Engineer: The target is Cps7J from Streptococcus suis: MNIEFFGPPGTGKTYITEKLTGISRQEQKDNSHKKSIRLLKKFSKYSPPSLFYRYKIKKVLSGKVLHYHYHDTSLEEMIDSIVLVATSYRLNLRPDGILDEGLVQRVVSMGINFQLSKNIILGLIELFSLPLSDVKVVFISMDKSKILRSIQERGRKESKMDYFEDDKLTNFVEQYIEVCQFIAESFHFETITRSDFSKFIEENKRK

The starting binder is a nanobody, numbered sequentially along its chain: QVQLQESGGGLVQAGGSLRLSCAASGNTDSIDYMGWYRQAPGKEREFVAAINWEGSTKYADSVKGRFTISRDNAKNTVYLQMNSLKPEDTAVYYCASQLGRYWGQGTQVTVSS

Predicted structure:
Amino acid sequence: MNIEFFGPPGTGKTYITEKLTGISRQEQKDNSHKKSIRLLKKFSKYSPPSLFYRYKIKKVLSGKVLHYHYHDTSLEEMIDSIVLVATSYRLNLRPDGILDEGLVQRVVSMGINFQLSKNIILGLIELFSLPLSDVKVVFISMDKSKILRSIQERGRKESKMDYFEDDKLTNFVEQYIEVCQFIAESFHFETITRSDFSKFIEENKRK
Amino acid sequence: QVQLQESGGGLVQAGGSLRLSCAASGNTDSIDYMGWYRQAPGKEREFVAAINWEGSTKYADSVKGRFTISRDNAKNTVYLQMNSLKPEDTAVYYCASQLGRYWGQGTQVTVSS
Repeated sequence: MNIEFFGPPGTGKTYITEKLTGISRQEQKDNSHKKSIRLLKKFSKYSPPSLFYRYKIKKVLSGKVLHYHYHDTSLEEMIDSIVLVATSYRLNLRPDGILDEGLVQRVVSMGINFQLSKNIILGLIELFSLPLSDVKVVFISMDKSKILRSIQERGRKESKMDYFEDDKLTNFVEQYIEVCQFIAESFHFETITRSDFSKFIEENKRK
Repeated sequence: QVQLQESGGGLVQAGGSLRLSCAASGNTDSIDYMGWYRQAPGKEREFVAAINWEGSTKYADSVKGRFTISRDNAKNTVYLQMNSLKPEDTAVYYCASQLGRYWGQGTQVTVSS
């Protein structure tokens, strides 16, 4: 069964994904050079369904201003990454080398960065219902204070979020939690916390 | 704001066929996805088949070649033609729209050996 996690930064998505798949980051990186991945990237850029998804996303973002950014990532790079993952899901090609984050996560992150309303973000996720149809989507819920502490303890200089003033960071995290909760409730996605990880891993390990 | 109604379930012998229907009513202008899921006793609900309004389809491996999903947009209805039925296909079949935001009540399919 295909599983995807989503939630605010610092909730442990990468950790539980690696534990469930047994695939290290290095193995994932090595797999990214396969011919099938190169073909998937080409198909995700030029196929008629991919062109449709790109059009719909651009239409939603028309006239919008990027308010938050995680990295110096262009709008086209955001769209490319979303459409690549959607194409992978649609074709049942879940190669280990291309999926650092899932489709729901990428759409939510983009929506928050552009300050889209939660209903608009919901509609964007609905656009991808067919790619997501056989994917088990799991929300990782975590208290605001623990998320803020996790981000501050990283102390990294790698994203603009790491330089946010305390008020801006708090507002960002609050918005992220609210949107993720709304999405999980609307689609009836399973919700787990970090205390559930060991049990969830044992129940879902190795397919 | 969307209501889904399944029909066409029943009892059938192994090797037989059934056709399930899912009719959508209410605010159907926003629906671009319809899917079938099933749940056998004591098991988790699993994906069966889905179709979007463009006619693109997706099938679980366990039903490929035996089940066919189709859509009548004029009637806002989706069909699941189930051929070569096996006892393992026994389950309650649920219709879902918009990635499971809306669900029908389910229809029982029982395949006897």

Analyst: Every structure and binding effect discussed here is computed rather than measured.

Engineer: What does isoleucine in place of Lys58 do? This CDR2 lysine forms a salt bridge with the target's Asp134, hydrogen-bonds to its backbone at Tyr89 and Pro131, and rests against its Leu130.

Analyst: The design ranks far worse, and no reliable pose emerges. Isoleucine can supply neither the charge nor the side-chain hydrogen bonds, so the edit probably removes an anchor.

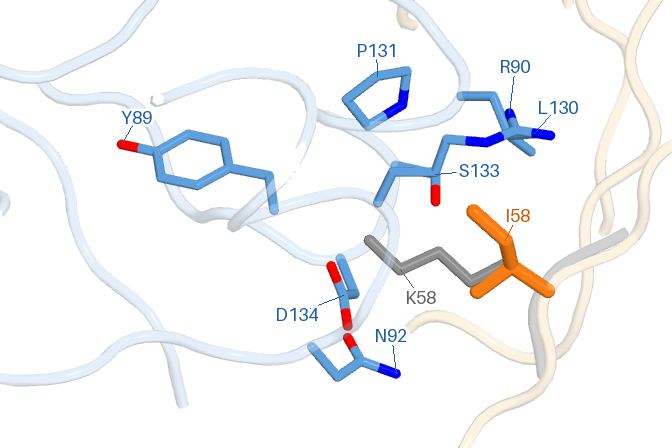
Isoleucine (new, orange) in place of Lys58 (old, gray) is overlaid on the earlier pose, with target residues including Tyr89, Pro131 and Asp134 in blue. Dashes in these pictures mark polar contacts in a single prediction; the text goes by what most predictions agree on, which may be fewer bonds.

Engineer: And arginine in place of Gly100, a CDR3 residue that only grazes the target's Phe187 and His188?

Analyst: That comes out ahead in the prediction and becomes the parent sequence. Arg100 hydrogen-bonds to the target backbone at Leu132, Ser133 and Val135. The binder's Glu44 also gains a salt bridge to target Lys136, while its Leu99 and Arg101 gain backbone hydrogen bonds to target Ser129 and His188, respectively. A substantial side chain may fill unused space and help seat the loop.

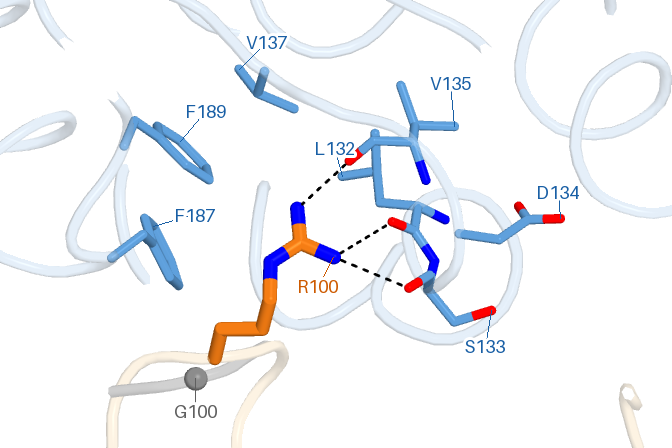
Arginine in place of Gly100 appears with target Leu132, Ser133 and Val135.

Engineer: What about proline in place of Ile51, in CDR2? The isoleucine hardly reaches target Leu130.

Analyst: It is predicted to bind far worse, with no dependable placement on the target. So faint a contact doesn't explain that. Proline may distort the backbone supporting CDR2.

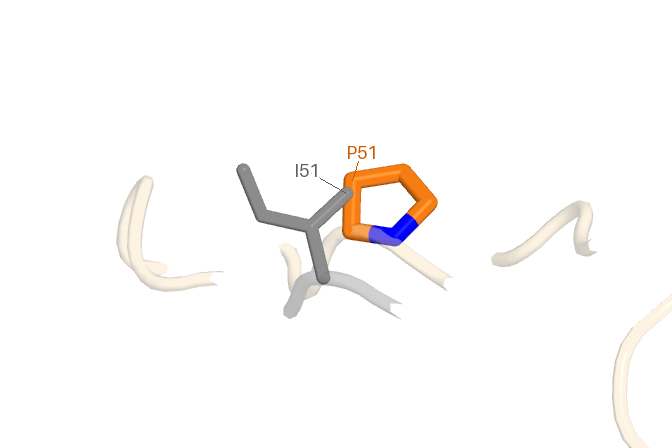
Proline in place of Ile51 is shown with no target residue near enough to draw.

Engineer: Its neighbour Ala50 just brushes the target's Leu130 and Ser133. How does tyrosine in place of Ala50 fare?

Analyst: The modelled interaction gets much weaker, and the pose is uncertain. There is probably too little room for an aromatic ring.

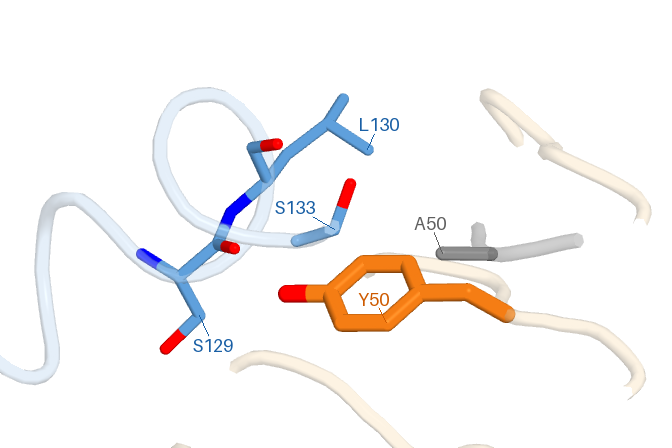
Tyrosine in place of Ala50 is drawn with target Ser129, Leu130 and Ser133.

Engineer: In CDR3, Gln98 lies against target Glu126. What happens with lysine in place of Gln98?

Analyst: The design ranks better, so Lys98 joins Arg100 in the parent sequence. The lysine also lies against Glu126, with no salt bridge evident. The contacts alone don't explain the gain, though a positive charge plausibly suits that acidic neighbour.

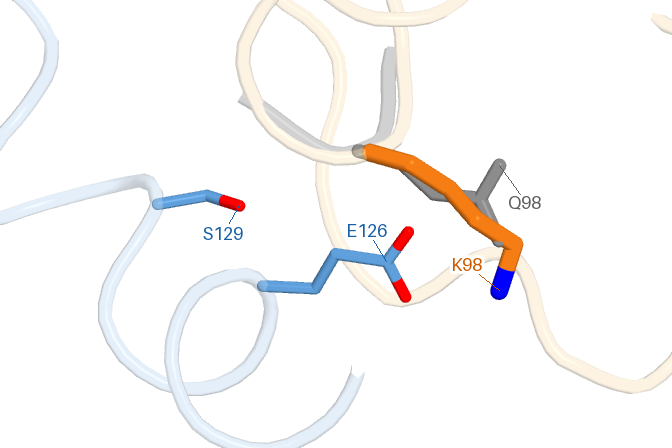
Lysine in place of Gln98 appears with target Glu126 and Ser129.

Engineer: And glycine in place of Ser56, which skims target Leu130 from CDR2?

Analyst: The ranking is about level, and the parent sequence keeps serine. Glycine makes the same marginal contact, suggesting that the hydroxyl contributes little.

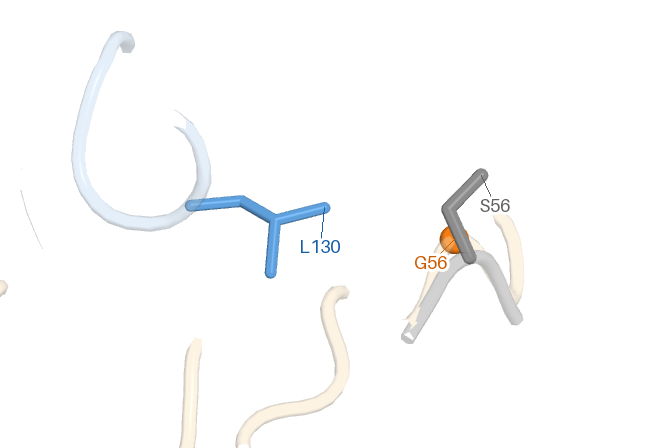
Glycine in place of Ser56 is shown beside target Leu130.

Engineer: What about isoleucine in place of Leu99? This CDR3 leucine nestles among the target's Ser129, Leu132, Phe187 and Phe189, with a backbone hydrogen bond to Ser129.

Analyst: It is inferior by the score. Isoleucine keeps the hydrogen bond and most of the packing, but trades target Phe189 for Ile125. Branching nearer the backbone may fit this hydrophobic patch less well.

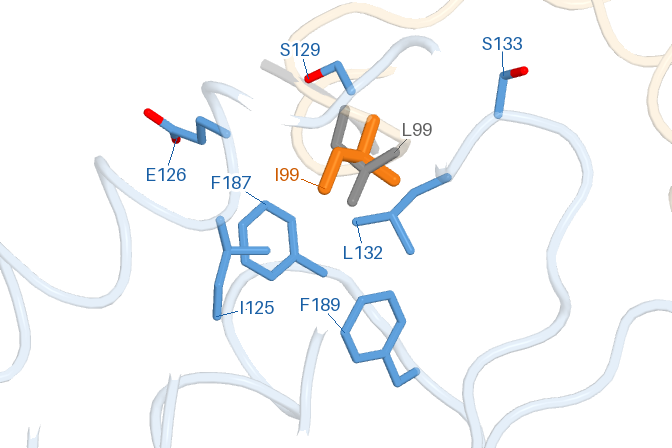
Isoleucine in place of Leu99 is drawn with target Ile125, Ser129, Leu132, Phe187 and Phe189.

Engineer: Tyr33 in CDR1 covers the target's Ser129, Leu130 and Ser133. What does methionine in place of Tyr33 do?

Analyst: It comes out far behind in the prediction. Methionine still meets Ser129 and Leu130 but loses Ser133, and the salt bridge from binder Glu44 to target Lys136 disappears. The broad, rigid ring may hold the binder against this helix in a way a flexible chain cannot.

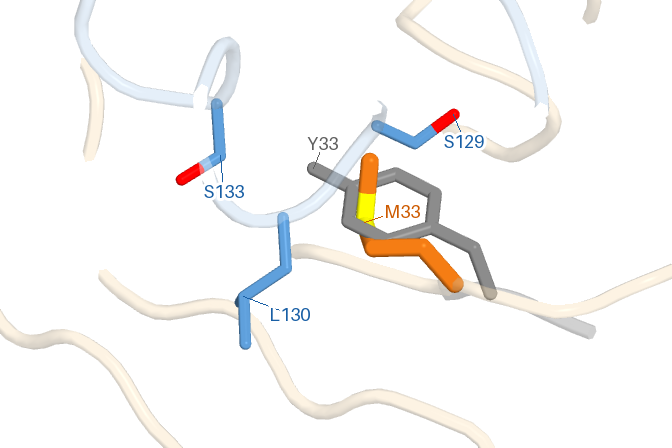
Methionine in place of Tyr33 appears with target Ser129, Leu130 and Ser133.

Engineer: How about tyrosine in place of Asn52, a CDR2 residue resting on target Leu130?

Analyst: The modelled interaction gets weaker. Tyrosine keeps that contact and even adds a hydrogen bond to the target backbone at Leu127, so the contacts don't account for the decline.

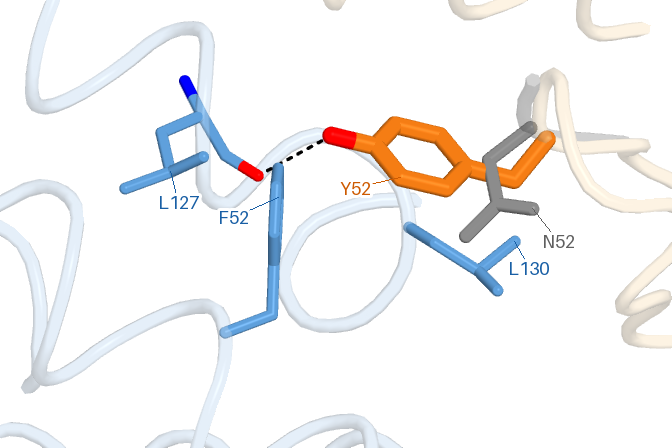
Tyrosine in place of the binder's Asn52 is shown with target Phe52, Leu127 and Leu130.

Engineer: Back to Ser56 and its glancing contact with target Leu130. What does tyrosine in place of Ser56 give?

Analyst: Predicted binding is essentially unchanged, so serine stays. The ring reaches target Pro49, but with glycine and tyrosine both neutral, this position seems peripheral.

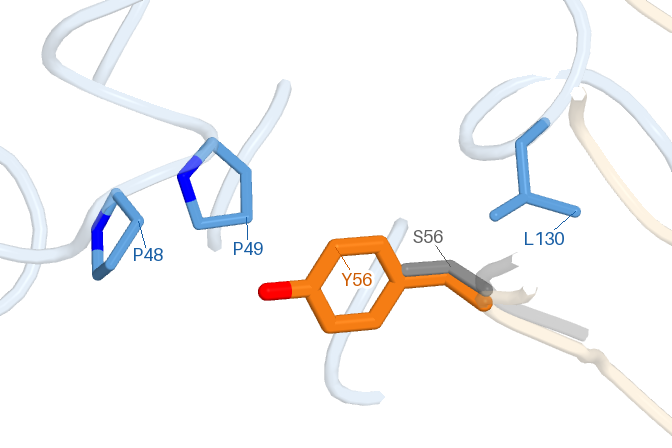
Tyrosine in place of Ser56 is drawn with target Pro48, Pro49 and Leu130.

Engineer: And glycine in place of Arg101? This CDR3 arginine lies along the target's Leu122 and Phe187, forms a salt bridge with its Glu126, and has a backbone hydrogen bond to its His188.

Analyst: That ranks worse. Glycine holds no steady contact, and the interface rearranges. Binder Tyr33 and Tyr59 gain hydrogen bonds to target Ser133 and Asn92, respectively, and binder Lys58 shifts its packing from target Asp134 to Arg90. Meanwhile, binder Glu44 loses target Lys136, and binder Lys98 loses target Glu126. The new contacts apparently fail to make up for the losses.

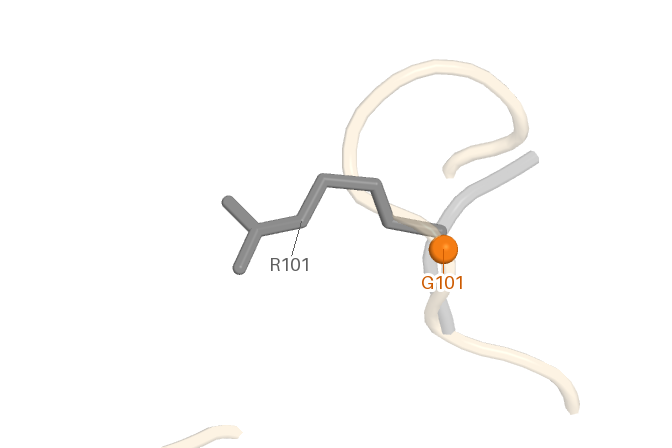
Glycine in place of Arg101 is shown with the old binder overlaid on the new pose and no target residue near enough to draw.

Engineer: What about leucine in place of Arg101, given the arginine's mix of packing and polar contacts?

Analyst: It is predicted to bind worse than the parent sequence. Leucine touches the target's Ser186 and Phe187, but gives up Leu122, the Glu126 salt bridge and the His188 hydrogen bond. Both reach and charge seem to matter here.

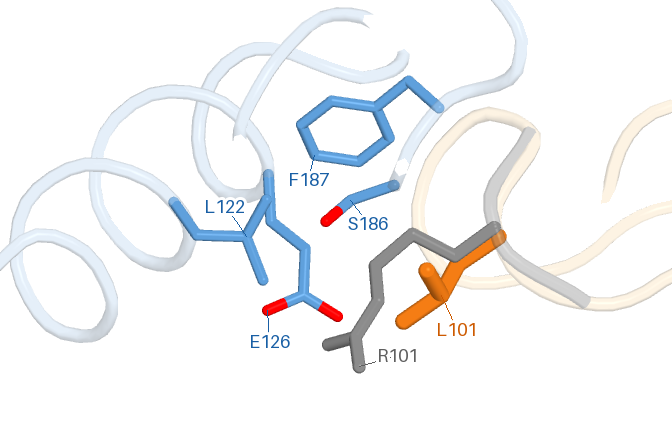
Leucine in place of Arg101 appears with target Leu122, Glu126, Ser186 and Phe187.

Engineer: How does tryptophan in place of Leu99 do, where leucine meets the target's Ser129, Leu132, Phe187 and Phe189?

Analyst: The design is far inferior by the score and has no trustworthy pose. Tryptophan is probably too bulky. Together with isoleucine, it suggests that this patch selects for shape as well as hydrophobicity.

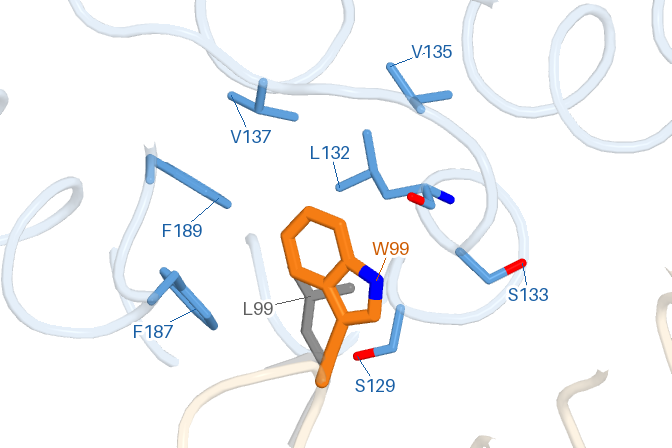
Tryptophan in place of Leu99 is drawn with target Ser129, Leu132, Phe187 and Phe189.

Engineer: Trp53 in CDR2 leans on target Phe52. What happens with aspartate in place of Trp53?

Analyst: It ranks about the same, and tryptophan stays. Aspartate forms a salt bridge with target Lys56, while binder Asn52 loses its contact with target Leu130. The charge pair may roughly offset the lost packing.

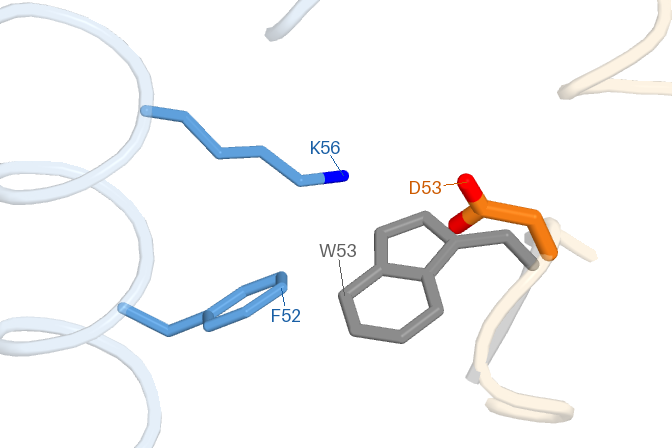
Aspartate in place of Trp53 appears with target Phe52 and Lys56.

Engineer: And proline in place of Arg101, the arginine that engages the target's Leu122, Glu126, Phe187 and His188?

Analyst: The modelled interaction gets much weaker, with no convincing pose. Beyond removing arginine's charge and reach, proline restricts the backbone and lacks an amide hydrogen, which may disrupt CDR3.

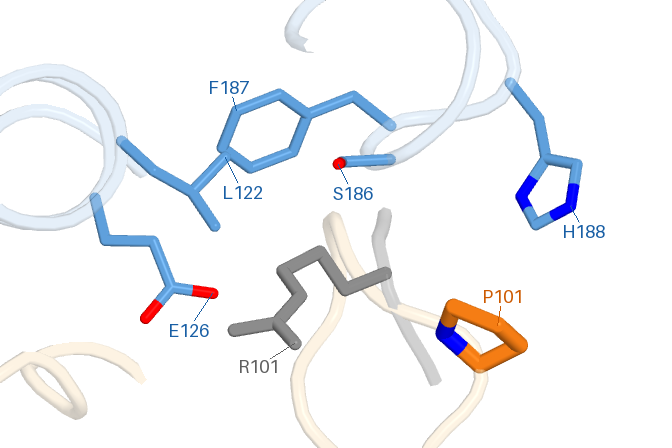
Proline in place of Arg101 is shown with target Leu122, Glu126, Phe187 and His188.

Engineer: Binder Arg100 hydrogen-bonds to the target backbone at Leu132, Ser133 and Val135. What about leucine in place of Arg100?

Analyst: The two come out about even in the prediction, so arginine stays. Leucine gives up those bonds and settles against the target's Phe187 and Phe189. The advantage over glycine therefore probably comes from occupying this space, through either polar or hydrophobic contacts.

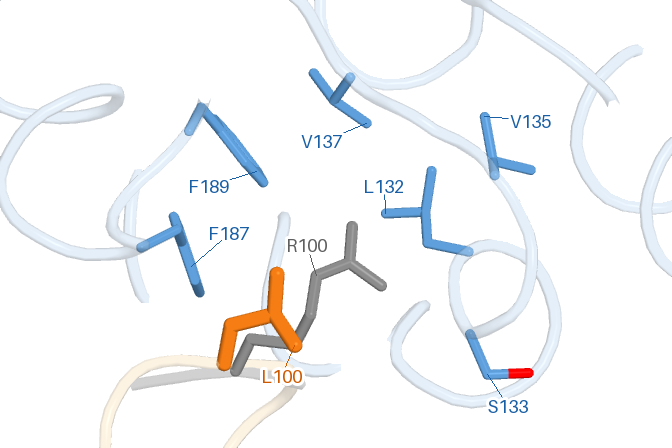
Leucine in place of Arg100 is drawn with target Leu132, Ser133, Val135, Phe187 and Phe189.

Engineer: Which design is best overall?

Analyst: The one with arginine in place of Gly100 and lysine in place of Gln98. It ranks far better than the start, and its interface is predicted with confidence.

Its sequence is: QVQLQESGGGLVQAGGSLRLSCAASGNTDSIDYMGWYRQAPGKEREFVAAINWEGSTKYADSVKGRFTISRDNAKNTVYLQMNSLKPEDTAVYYCASKLRRYWGQGTQVTVSS

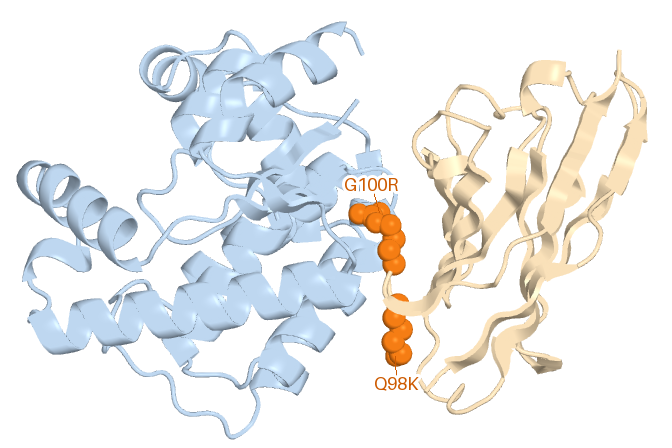
The whole final complex shows the target in pale blue and the binder in pale orange, with the binder's Lys98 and Arg100 side chains as orange spheres.

Engineer: So what does this target want from a binder?

Analyst: The predictions favor a CDR3 that combines positive charge with a close hydrophobic fit. That means Lys98 and Arg101 beside target Glu126, and Leu99 against the target's Leu132, Phe187 and Phe189. Binder position 100 benefits from a substantial side chain, with arginine and leucine serving about equally.

Elsewhere, they favor the binder's Tyr33 ring across target Ser129, Leu130 and Ser133, and its Lys58 reaching target Asp134 and the nearby backbone. The binder's framework residues Tyr37, Glu44 and Phe47 also make contact, though no edit tests them. Its positions 53 and 56 tolerate the alternatives tried.

The predictions argue against extra bulk at binder positions 50, 52 and 99, isoleucine at 58 or 99, methionine at 33, proline at 51 or 101, and shorter, uncharged replacements for Arg101.